# Nanobody substitutions against a Chloroflexota winged helix regulator

The target is a winged helix family transcriptional regulator from Chloroflexota.

Target sequence: MSSDDTSGLKISNVTIDREGRQVYCCGQPVELTWLQFNLLVYLCDNANRVCFYDELLEHAWHYDPDPGDWPIVRLAISRLRKSFQDCLNCKGVSLQIRTVRQIGYSVQISKSSQTGNM

Starting nanobody, numbered sequentially along the chain: QVQLQESGGGLVQPGGSLRLSCAASGDTSSIDFVGWYRQAPGHQRELVAVKYASGSILYTESVKGRFTISRDNARKMVYLQMNSLKPEDTAVYYCNAVTLVPEDDDLEAYRYWGQGTQVTVSS

Predicted starting complex, target first:
């Protein structure tokens, strides 16, 4: 079936089971806390664009935006990166969480189609 | 270098509407996203709305359903339509543009700002 074909934004070596709240990388489970799962899902749903600090606080923590809470986001991202450490060593494109200083974070995923990348 | 200039601010009654405009000039072809921030006296500058080159849009919660960001690439304009204005919307509104450049494992942000336009919602 090719209907899911399309040019959606995907993390090629990472699978997210939303109902089971389970993440796999190259077939291996990745242990995430409730918060880490929420943060990852939000970042992946908004892949290839920067997600602002206040956006992340509001949608993953359900906090009112406050720059005093930005360190909470930084710590969570650091821990999320650590949870994917072994994933970075498997074949293929891995999850990459890039920092955009003073703005937020972006998950980078290869695009499935053609106009932007070539 | 990108230069931005806002216009369209003014005095309006609660419940009223204003449309802010932002004219962009210079090298605008590489802008990754544009947006609007606002700053009320005694407060930090806060994000209002972002429009990404991809077409995605982000609003801060307090303005959802009332404000609409749009962009006219041919005219190099960014707009903020503000409806159902409230006294708490009173602020200086700033147009913002950001270009992202890959830098090793991170993205370097080049941020450009306008000089701001005052919006006052009288109670």
């Amino acid at each position: 079936m090719s209907s899911d074909d399309t040019s959606g934004l995907k993390i090629s070596n990472v699978t997210i089971d939303r109902e089971g709240r389970q993440v796999y990388c190259c077939g291996q489970p990745v242990e995430l806390t409730w918060l880490q799962f929420n943060l990852l899902v939000y970042l992946c749903d908004n892949a290839n664009r920067v997600c602002f600090y206040d956006e992340l606080l509001e949608h993953a923590w359900h906090y009112d935006p406050d720059p005093g809470d930005w360190p909470i986001v930084r710590l969570a991202i650091s821990r999320l990166r650590k949870s994917f450490q072994d994933c970075l060593n498997c074949k293929g494109v891995s999850l990459q969480i890039r920092t955009v200083r003073q703005i937020g974070y972006s998950v980078q995923i290869s695009k499935s189609s053609q106009t932007g990348n070539m | 270098q990108v230069q931005l200039q806002e216009s369209g601010g003014g005095l309006v009654q609660p419940g009223g509407s204003l449309r802010l405009s932002c004219a962009a000039s210079g090298d605008t072809s590489s802008i990754d996203f544009v947006g609007w921030y606002r700053q009320a006296p005694g407060h930090q500058r806060e994000l209002v709305a972002v429009k990404y080159a991809s077409g995605s849009i982000l609003y801060t919660e307090s303005v959802k359903g009332r404000f609409t960001i749009s962009r006219d690439n041919a005219r190099k304009m960014v707009y903020l339509q503000m409806n159902s204005l409230k006294p708490e919307d009173t602020a200086v509104y700033y147009c913002n543009a950001v270009t992202l450049v890959p830098e090793d494992d991170d993205l370097e942000a080049y941020r450009y700002w306008g000089q701001g336009t005052q919006v006052t919602v009288s109670s």

Every structure and binding outcome described here is a computational prediction, not a measurement.

## P102L and D105R

The first candidate carries P102L and D105R in CDR3 and ranks about level with the starting design. Binder L102 rests against target R98, which the proline only grazed. Position 105 keeps its hydrogen bond to R98 despite the charge reversal, as expected of a bond made by the backbone. Gains elsewhere, including a backbone bond from binder L107 to target R101, may offset the loss of bonds from binder D104 and D106 to R98. The starting sequence remains the working design.

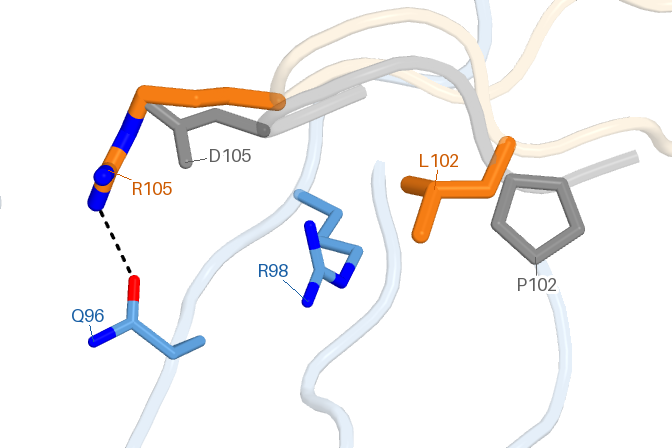
D105R and P102L beside target Q96 and R98, with old side chains in gray, new ones in orange and target residues in blue. Each close-up shows one of several predicted models, with close polar atoms joined by dashes; the text goes by what most predictions agree on, which may be fewer bonds.

## F33L, S56F, D105W and L107G

With F33L in CDR1, S56F in CDR2, and D105W and L107G in CDR3, predicted affinity decreases sharply, and no reliable binding mode emerges. In the working design, binder F33 lies against target V50, F52 and I103, while binder L107 covers target R98 and V100. Glycine removes that cover and loosens the backbone, a plausible cost, although any of the substitutions could contribute. None is kept.

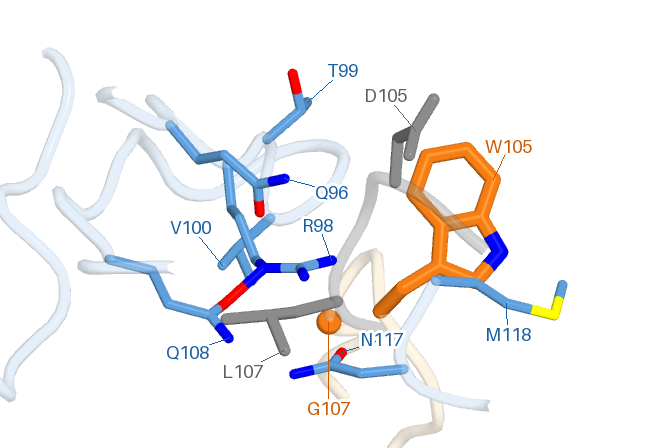
L107G and D105W with nearby target residues, including R98, T99 and V100.

## S56T, E103Q, D106F and A109L

This candidate combines S56T in CDR2 with E103Q, D106F and A109L in CDR3. It ranks far worse and cannot be placed on the target with confidence. Binder S56 and E103 make only glancing contacts in the working design, whereas D106 sits against target T99 and A109 against target I103. Enlarging these more closely engaged residues may crowd the loop, but their effects are not separated.

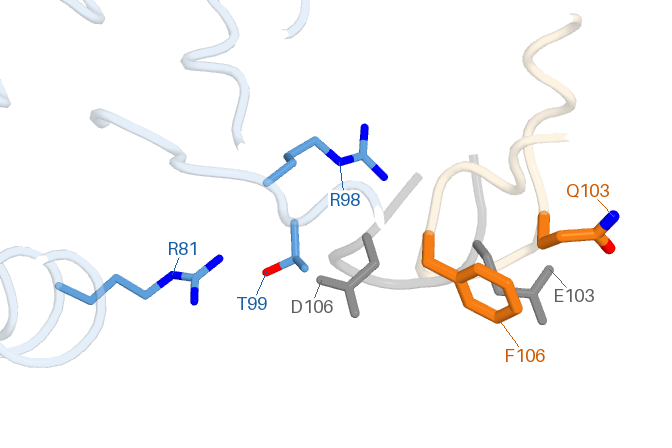
D106F and E103Q laid onto the earlier design's pose, with target R81, R98 and T99.

## S56E and L107F

Predicted affinity increases when S56E in CDR2 is paired with L107F in CDR3. The serine hardly reached target R49, but the longer, negatively charged glutamate forms a salt bridge with it. Binder F107 keeps the leucine's contacts with target R98 and V100, offering a flat ring that suits both an arginine side chain and a nonpolar neighbor. Its backbone now bonds to target R101 as well as T99, and binder Y52 gains contact with target V50. Either substitution could account for the gain, and both enter the working design.

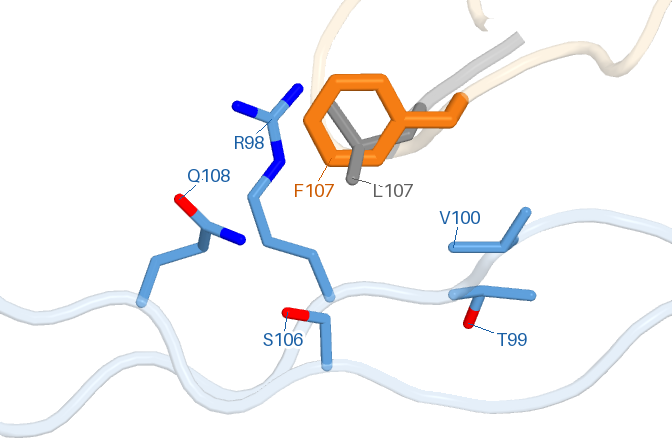
L107F with target R98, T99, V100, S106 and Q108.

## F107Y

F107Y, which adds a hydroxyl to the CDR3 ring, leaves predicted affinity essentially unchanged. Tyrosine lies against target R98 and V100 just as phenylalanine does, with the same backbone bonds to target T99 and R101. The hydroxyl appears to be tolerated without adding anything useful, so the working design keeps F107.

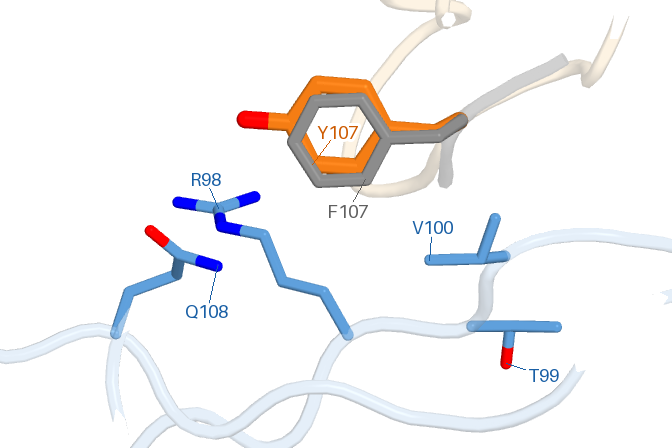
F107Y with target R98, T99, V100 and Q108.

## V50I, D104Y, D106E and F107Y

Combining V50I in CDR2 with D104Y, D106E and F107Y in CDR3 gives a candidate that ranks far worse. Binder I50 still meets target F52, Y104 retains its backbone bond to target R98, and Y107 adds a hydrogen bond to that arginine. Binder E106 preserves the aspartate's salt bridge with target R101 but loses its backbone bond to R98. These modest shifts do not explain so large a drop. Since F107Y is neutral alone, suspicion falls on the other substitutions or the combination, and the set is discarded.

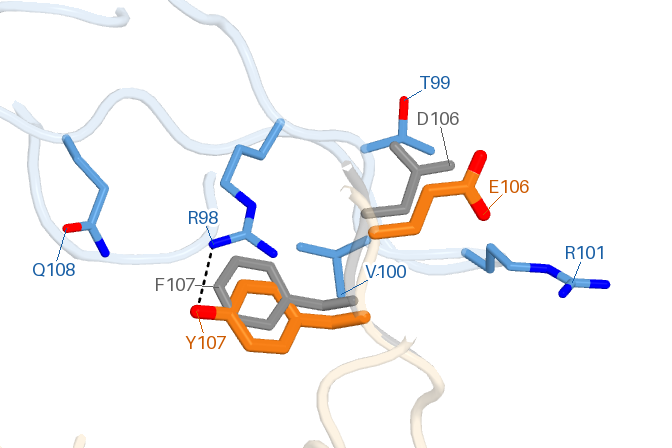
F107Y and D106E with target residues including R98, T99, V100 and R101.

## F33W and E56W

Placing tryptophan in both CDR1 and CDR2, through F33W and E56W, decreases predicted affinity. Binder W33 touches the same target residues as the phenylalanine: V50, F52 and I103. Binder W56 lies against target R49 but cannot replace the salt bridge. Contacts also disappear elsewhere, including binder A109 with target I103 and the backbone bond from binder F107 to target R101. The lost charge pairing and a shift caused by the bulkier rings are both plausible causes. Neither substitution is retained.

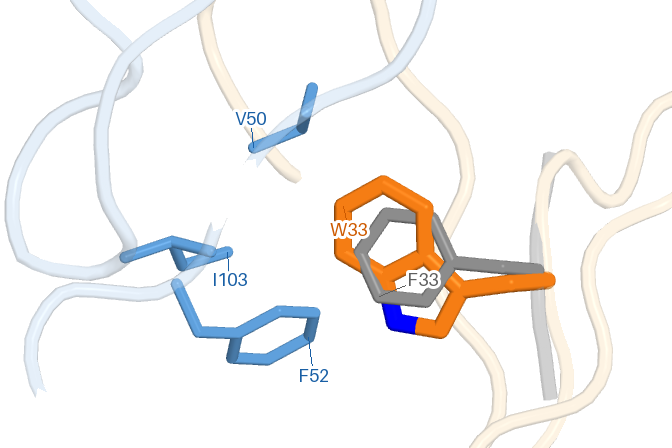
F33W with target V50, F52 and I103.

## A109F

On its own, A109F in CDR3 ranks far worse, leaving the complex without a dependable predicted arrangement. The alanine's methyl group sits directly against target I103. A phenyl ring might look like a good partner for isoleucine, but the result suggests there is no room for it. That reading also fits the earlier candidate containing A109L. Alanine stays.

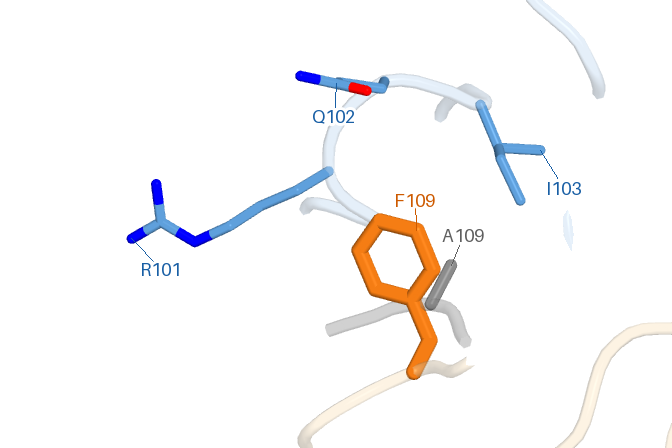
A109F laid onto the earlier design's pose, with target R101, Q102 and I103.

## V50L

The single CDR2 substitution V50L decreases predicted affinity steeply, and the model no longer settles on a binding mode. Binder V50 contacts target F52 alongside binder F33, L47 and L58. Leucine is similarly hydrophobic but longer and branched farther from the backbone, so shape is the likely problem. Isoleucine, which branches like valine, preserved the contact earlier, though in a poorly ranked candidate. The working design keeps valine.

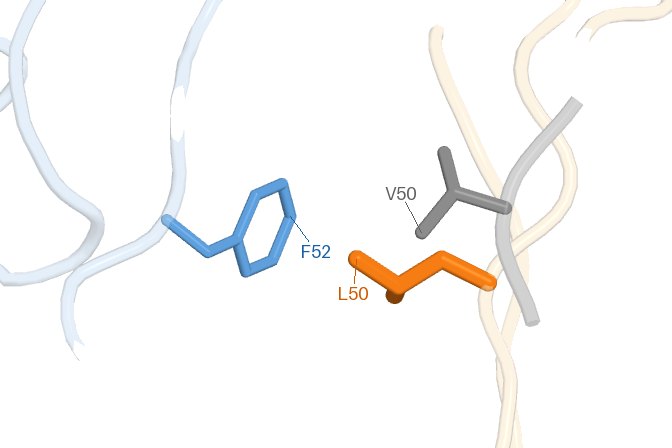
Binder V50L beside target F52.

## F33Y, D106N, F107I and E108R

A candidate with F33Y in CDR1 and D106N, F107I and E108R in CDR3 ranks far worse, with no trustworthy placement. In the working design, binder D106 and E108 both form salt bridges with target R101. These substitutions neutralize one partner and make the other positive, which could turn attraction into repulsion. The ring at binder position 107 is removed as well, so charge cannot be singled out. All are dropped.

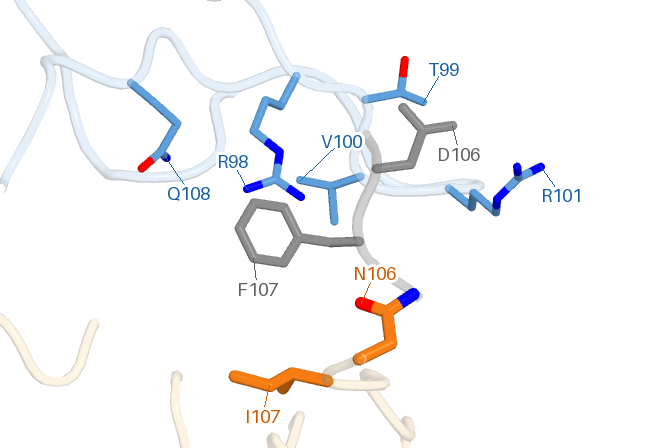
F107I and D106N laid onto the earlier design's pose, with target residues including R98, T99, V100 and R101.

## R111L

R111L, near the end of CDR3, increases predicted affinity. The arginine touched target I103, while the leucine contacts both I103 and Q102, and the backbone of binder A109 gains a hydrogen bond to Q102. A compact nonpolar side chain probably suits the isoleucine better, and it removes a positive charge from a loop that binds an arginine-bearing stretch of the target. L111 joins E56 and F107 in the working design.

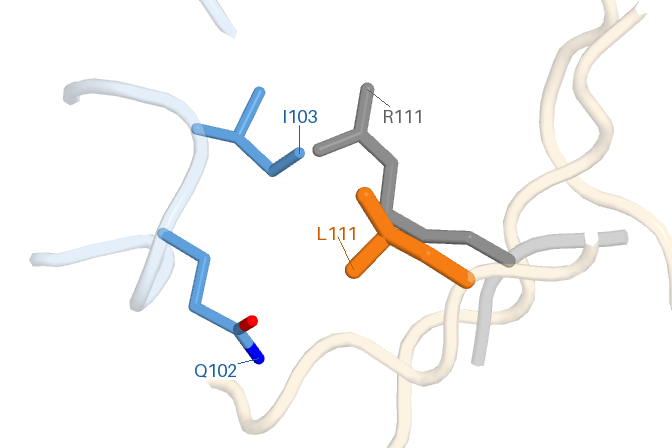
R111L with target Q102 and I103.

## E56S, T99S, F107L and L111R

Here E56S, F107L and L111R restore the starting residues, and T99S is added in CDR3. The candidate ranks worse. The salt bridge to target R49 disappears, position 111 loses target Q102, and binder Y52 loses target F52. Binder position 99 makes no lasting target contact as either threonine or serine. Leucine at 107 keeps the backbone bonds to target T99 and R101, so those do not require an aromatic ring. The result supports keeping the earlier substitutions as a group.

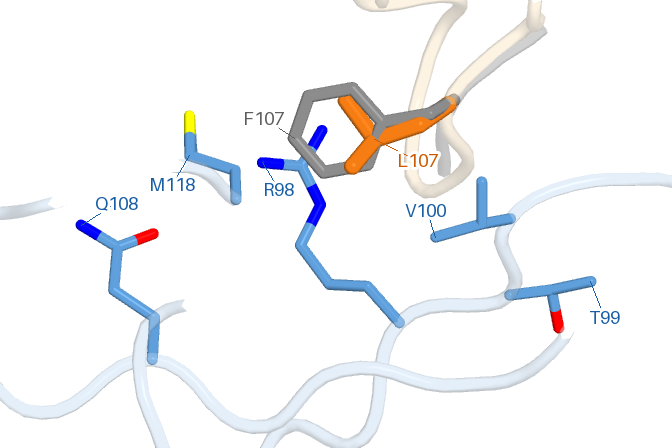
F107L with target residues including R98, T99, V100 and Q108.

## Y52R and D106T

Predicted affinity decreases greatly with Y52R in CDR2 and D106T in CDR3, and the binding geometry becomes uncertain. In the working design, binder Y52 lies against target R49, V50 and F52, hydrogen bonding to R49 and the V50 backbone. Arginine would replace that ring with a positive charge beside R49. Threonine at 106 would also give up the salt bridge to target R101. Either loss could matter, and both substitutions are set aside.

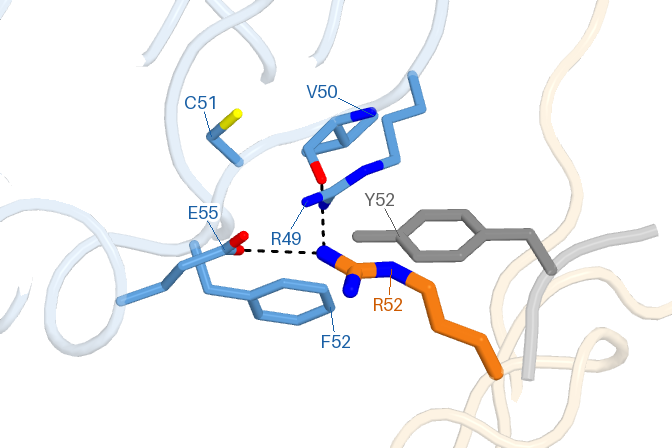
Binder Y52R with target R49, V50, C51, F52 and E55.

## D32T, V50D, Y52T and F107E

This candidate introduces D32T in CDR1, V50D and Y52T in CDR2, and F107E in CDR3. It ranks far worse and yields no convincing complex. Binder D32 has no persistent target contact to lose, but the other positions all supply nonpolar surface. Aspartate against target F52 and glutamate against target V100 would probably be costly to bury, and threonine lacks the tyrosine's reach. The working design is unchanged.

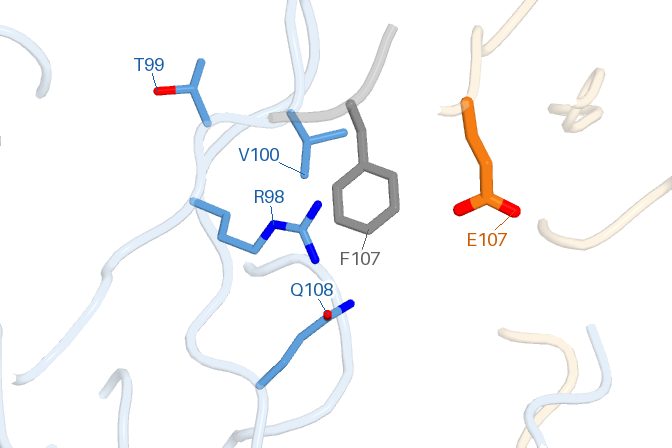
F107E laid onto the earlier design's pose, with target R98, T99, V100 and Q108.

## F33W, Y52R, L58F and L111R

Together, F33W in CDR1, Y52R and L58F in CDR2, and L111R in CDR3 bring a large decrease in predicted affinity, with no reliable orientation on the target. Binder F33, Y52 and L58 all border target F52 in the working design, so much of that patch is reshaped at once. L111R also undoes a favorable substitution. Y52R appears in another poorly ranked candidate, but never alone, so its share is unknown. Nothing is carried forward.

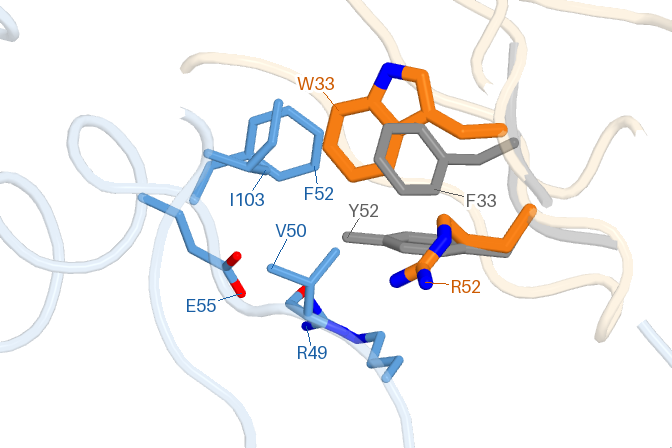
Y52R and F33W laid onto the earlier design's pose, with target R49, V50, F52, E55 and I103.

## Y52N, L58H, F107M and E108Q

With Y52N and L58H in CDR2 and F107M and E108Q in CDR3, the candidate ranks far worse, and its position on the target is unresolved. Asparagine and histidine would make the binder surface around target F52 more polar, while glutamine cannot form the salt bridge that binder E108 makes with target R101. Weakening both regions together may explain the result. The working design stands.

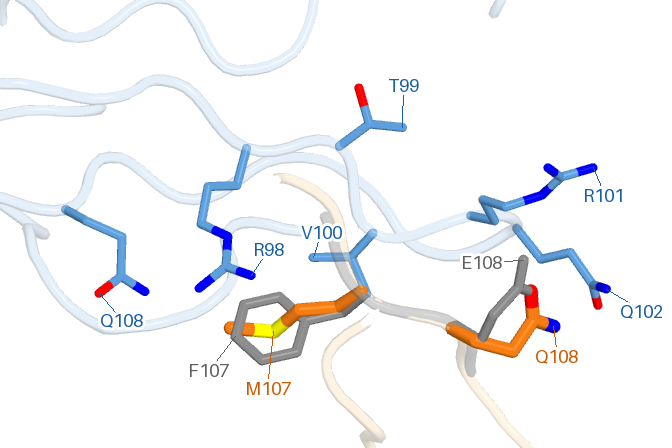
F107M and E108Q with target residues including R98, V100, R101 and Q102.

## F33I, P102D, D104G and D105E

F33I in CDR1, together with P102D, D104G and D105E in CDR3, increases predicted affinity. Binder D102 forms a salt bridge with target R98, where proline had no steady contact. Binder G104 bonds to R98 through its backbone, perhaps helped by glycine's flexibility, and E105 keeps the backbone bond already there. The smaller I33 retains target F52 but releases V50 and I103, and binder V98 now meets I103. Binder L58 loses target F52, and binder L100 loses target V100. The new charge pair is an appealing explanation, but no substitution is isolated. All enter the working design.

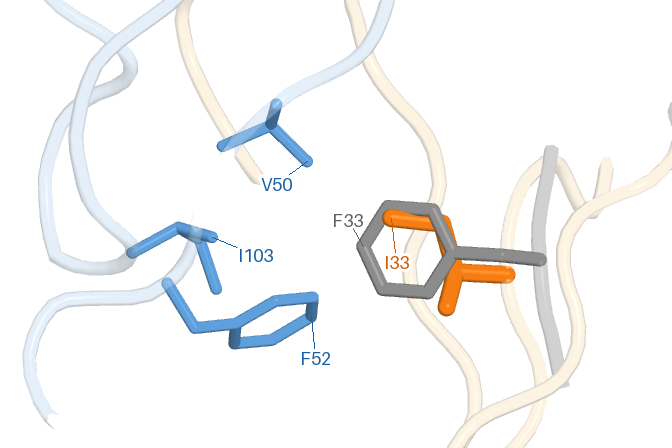
F33I with target V50, F52 and I103.

## The resulting design and what the target favors

This last working design is the best overall. It carries F33I, S56E, P102D, D104G, D105E, L107F and R111L, ranks far better than the start, and has a confidently predicted interface.

Final sequence: QVQLQESGGGLVQPGGSLRLSCAASGDTSSIDIVGWYRQAPGHQRELVAVKYASGEILYTESVKGRFTISRDNARKMVYLQMNSLKPEDTAVYYCNAVTLVDEGEDFEAYLYWGQGTQVTVSS

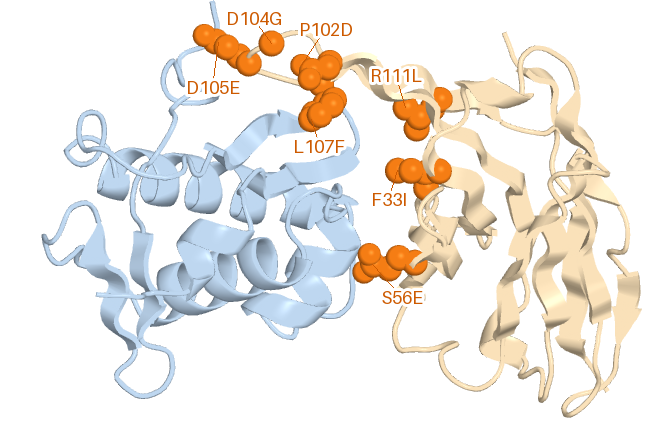
The whole final complex, with the target in pale blue, the binder in pale orange and side chains that differ from the start as orange spheres.

The predictions favor a closely fitted nonpolar surface around target F52, supplied by binder I33, framework L47, V50 and Y52. Valine is the best supported choice at 50, and every candidate that replaces Y52 ranks far worse, though always with other substitutions present. Beside this patch, the favored designs pair an acidic residue at binder position 56 with target R49.

Along target R98 to I103, the predictions favor a CDR3 that combines backbone hydrogen bonds with acidic side chains: binder D102 toward target R98, and binder E108 toward target R101. Phenylalanine and tyrosine serve about equally at binder position 107, over target R98 and V100. Target I103 is best met by a small residue at binder position 109 and leucine, rather than arginine, at 111.

The clearest things to avoid are leucine at binder position 50 and phenylalanine at 109, each of which sharply decreases predicted affinity alone. Combined substitutions also argue, less directly, against making the F52 patch polar, removing the acids near target R101, or placing glycine or a charged residue at binder position 107.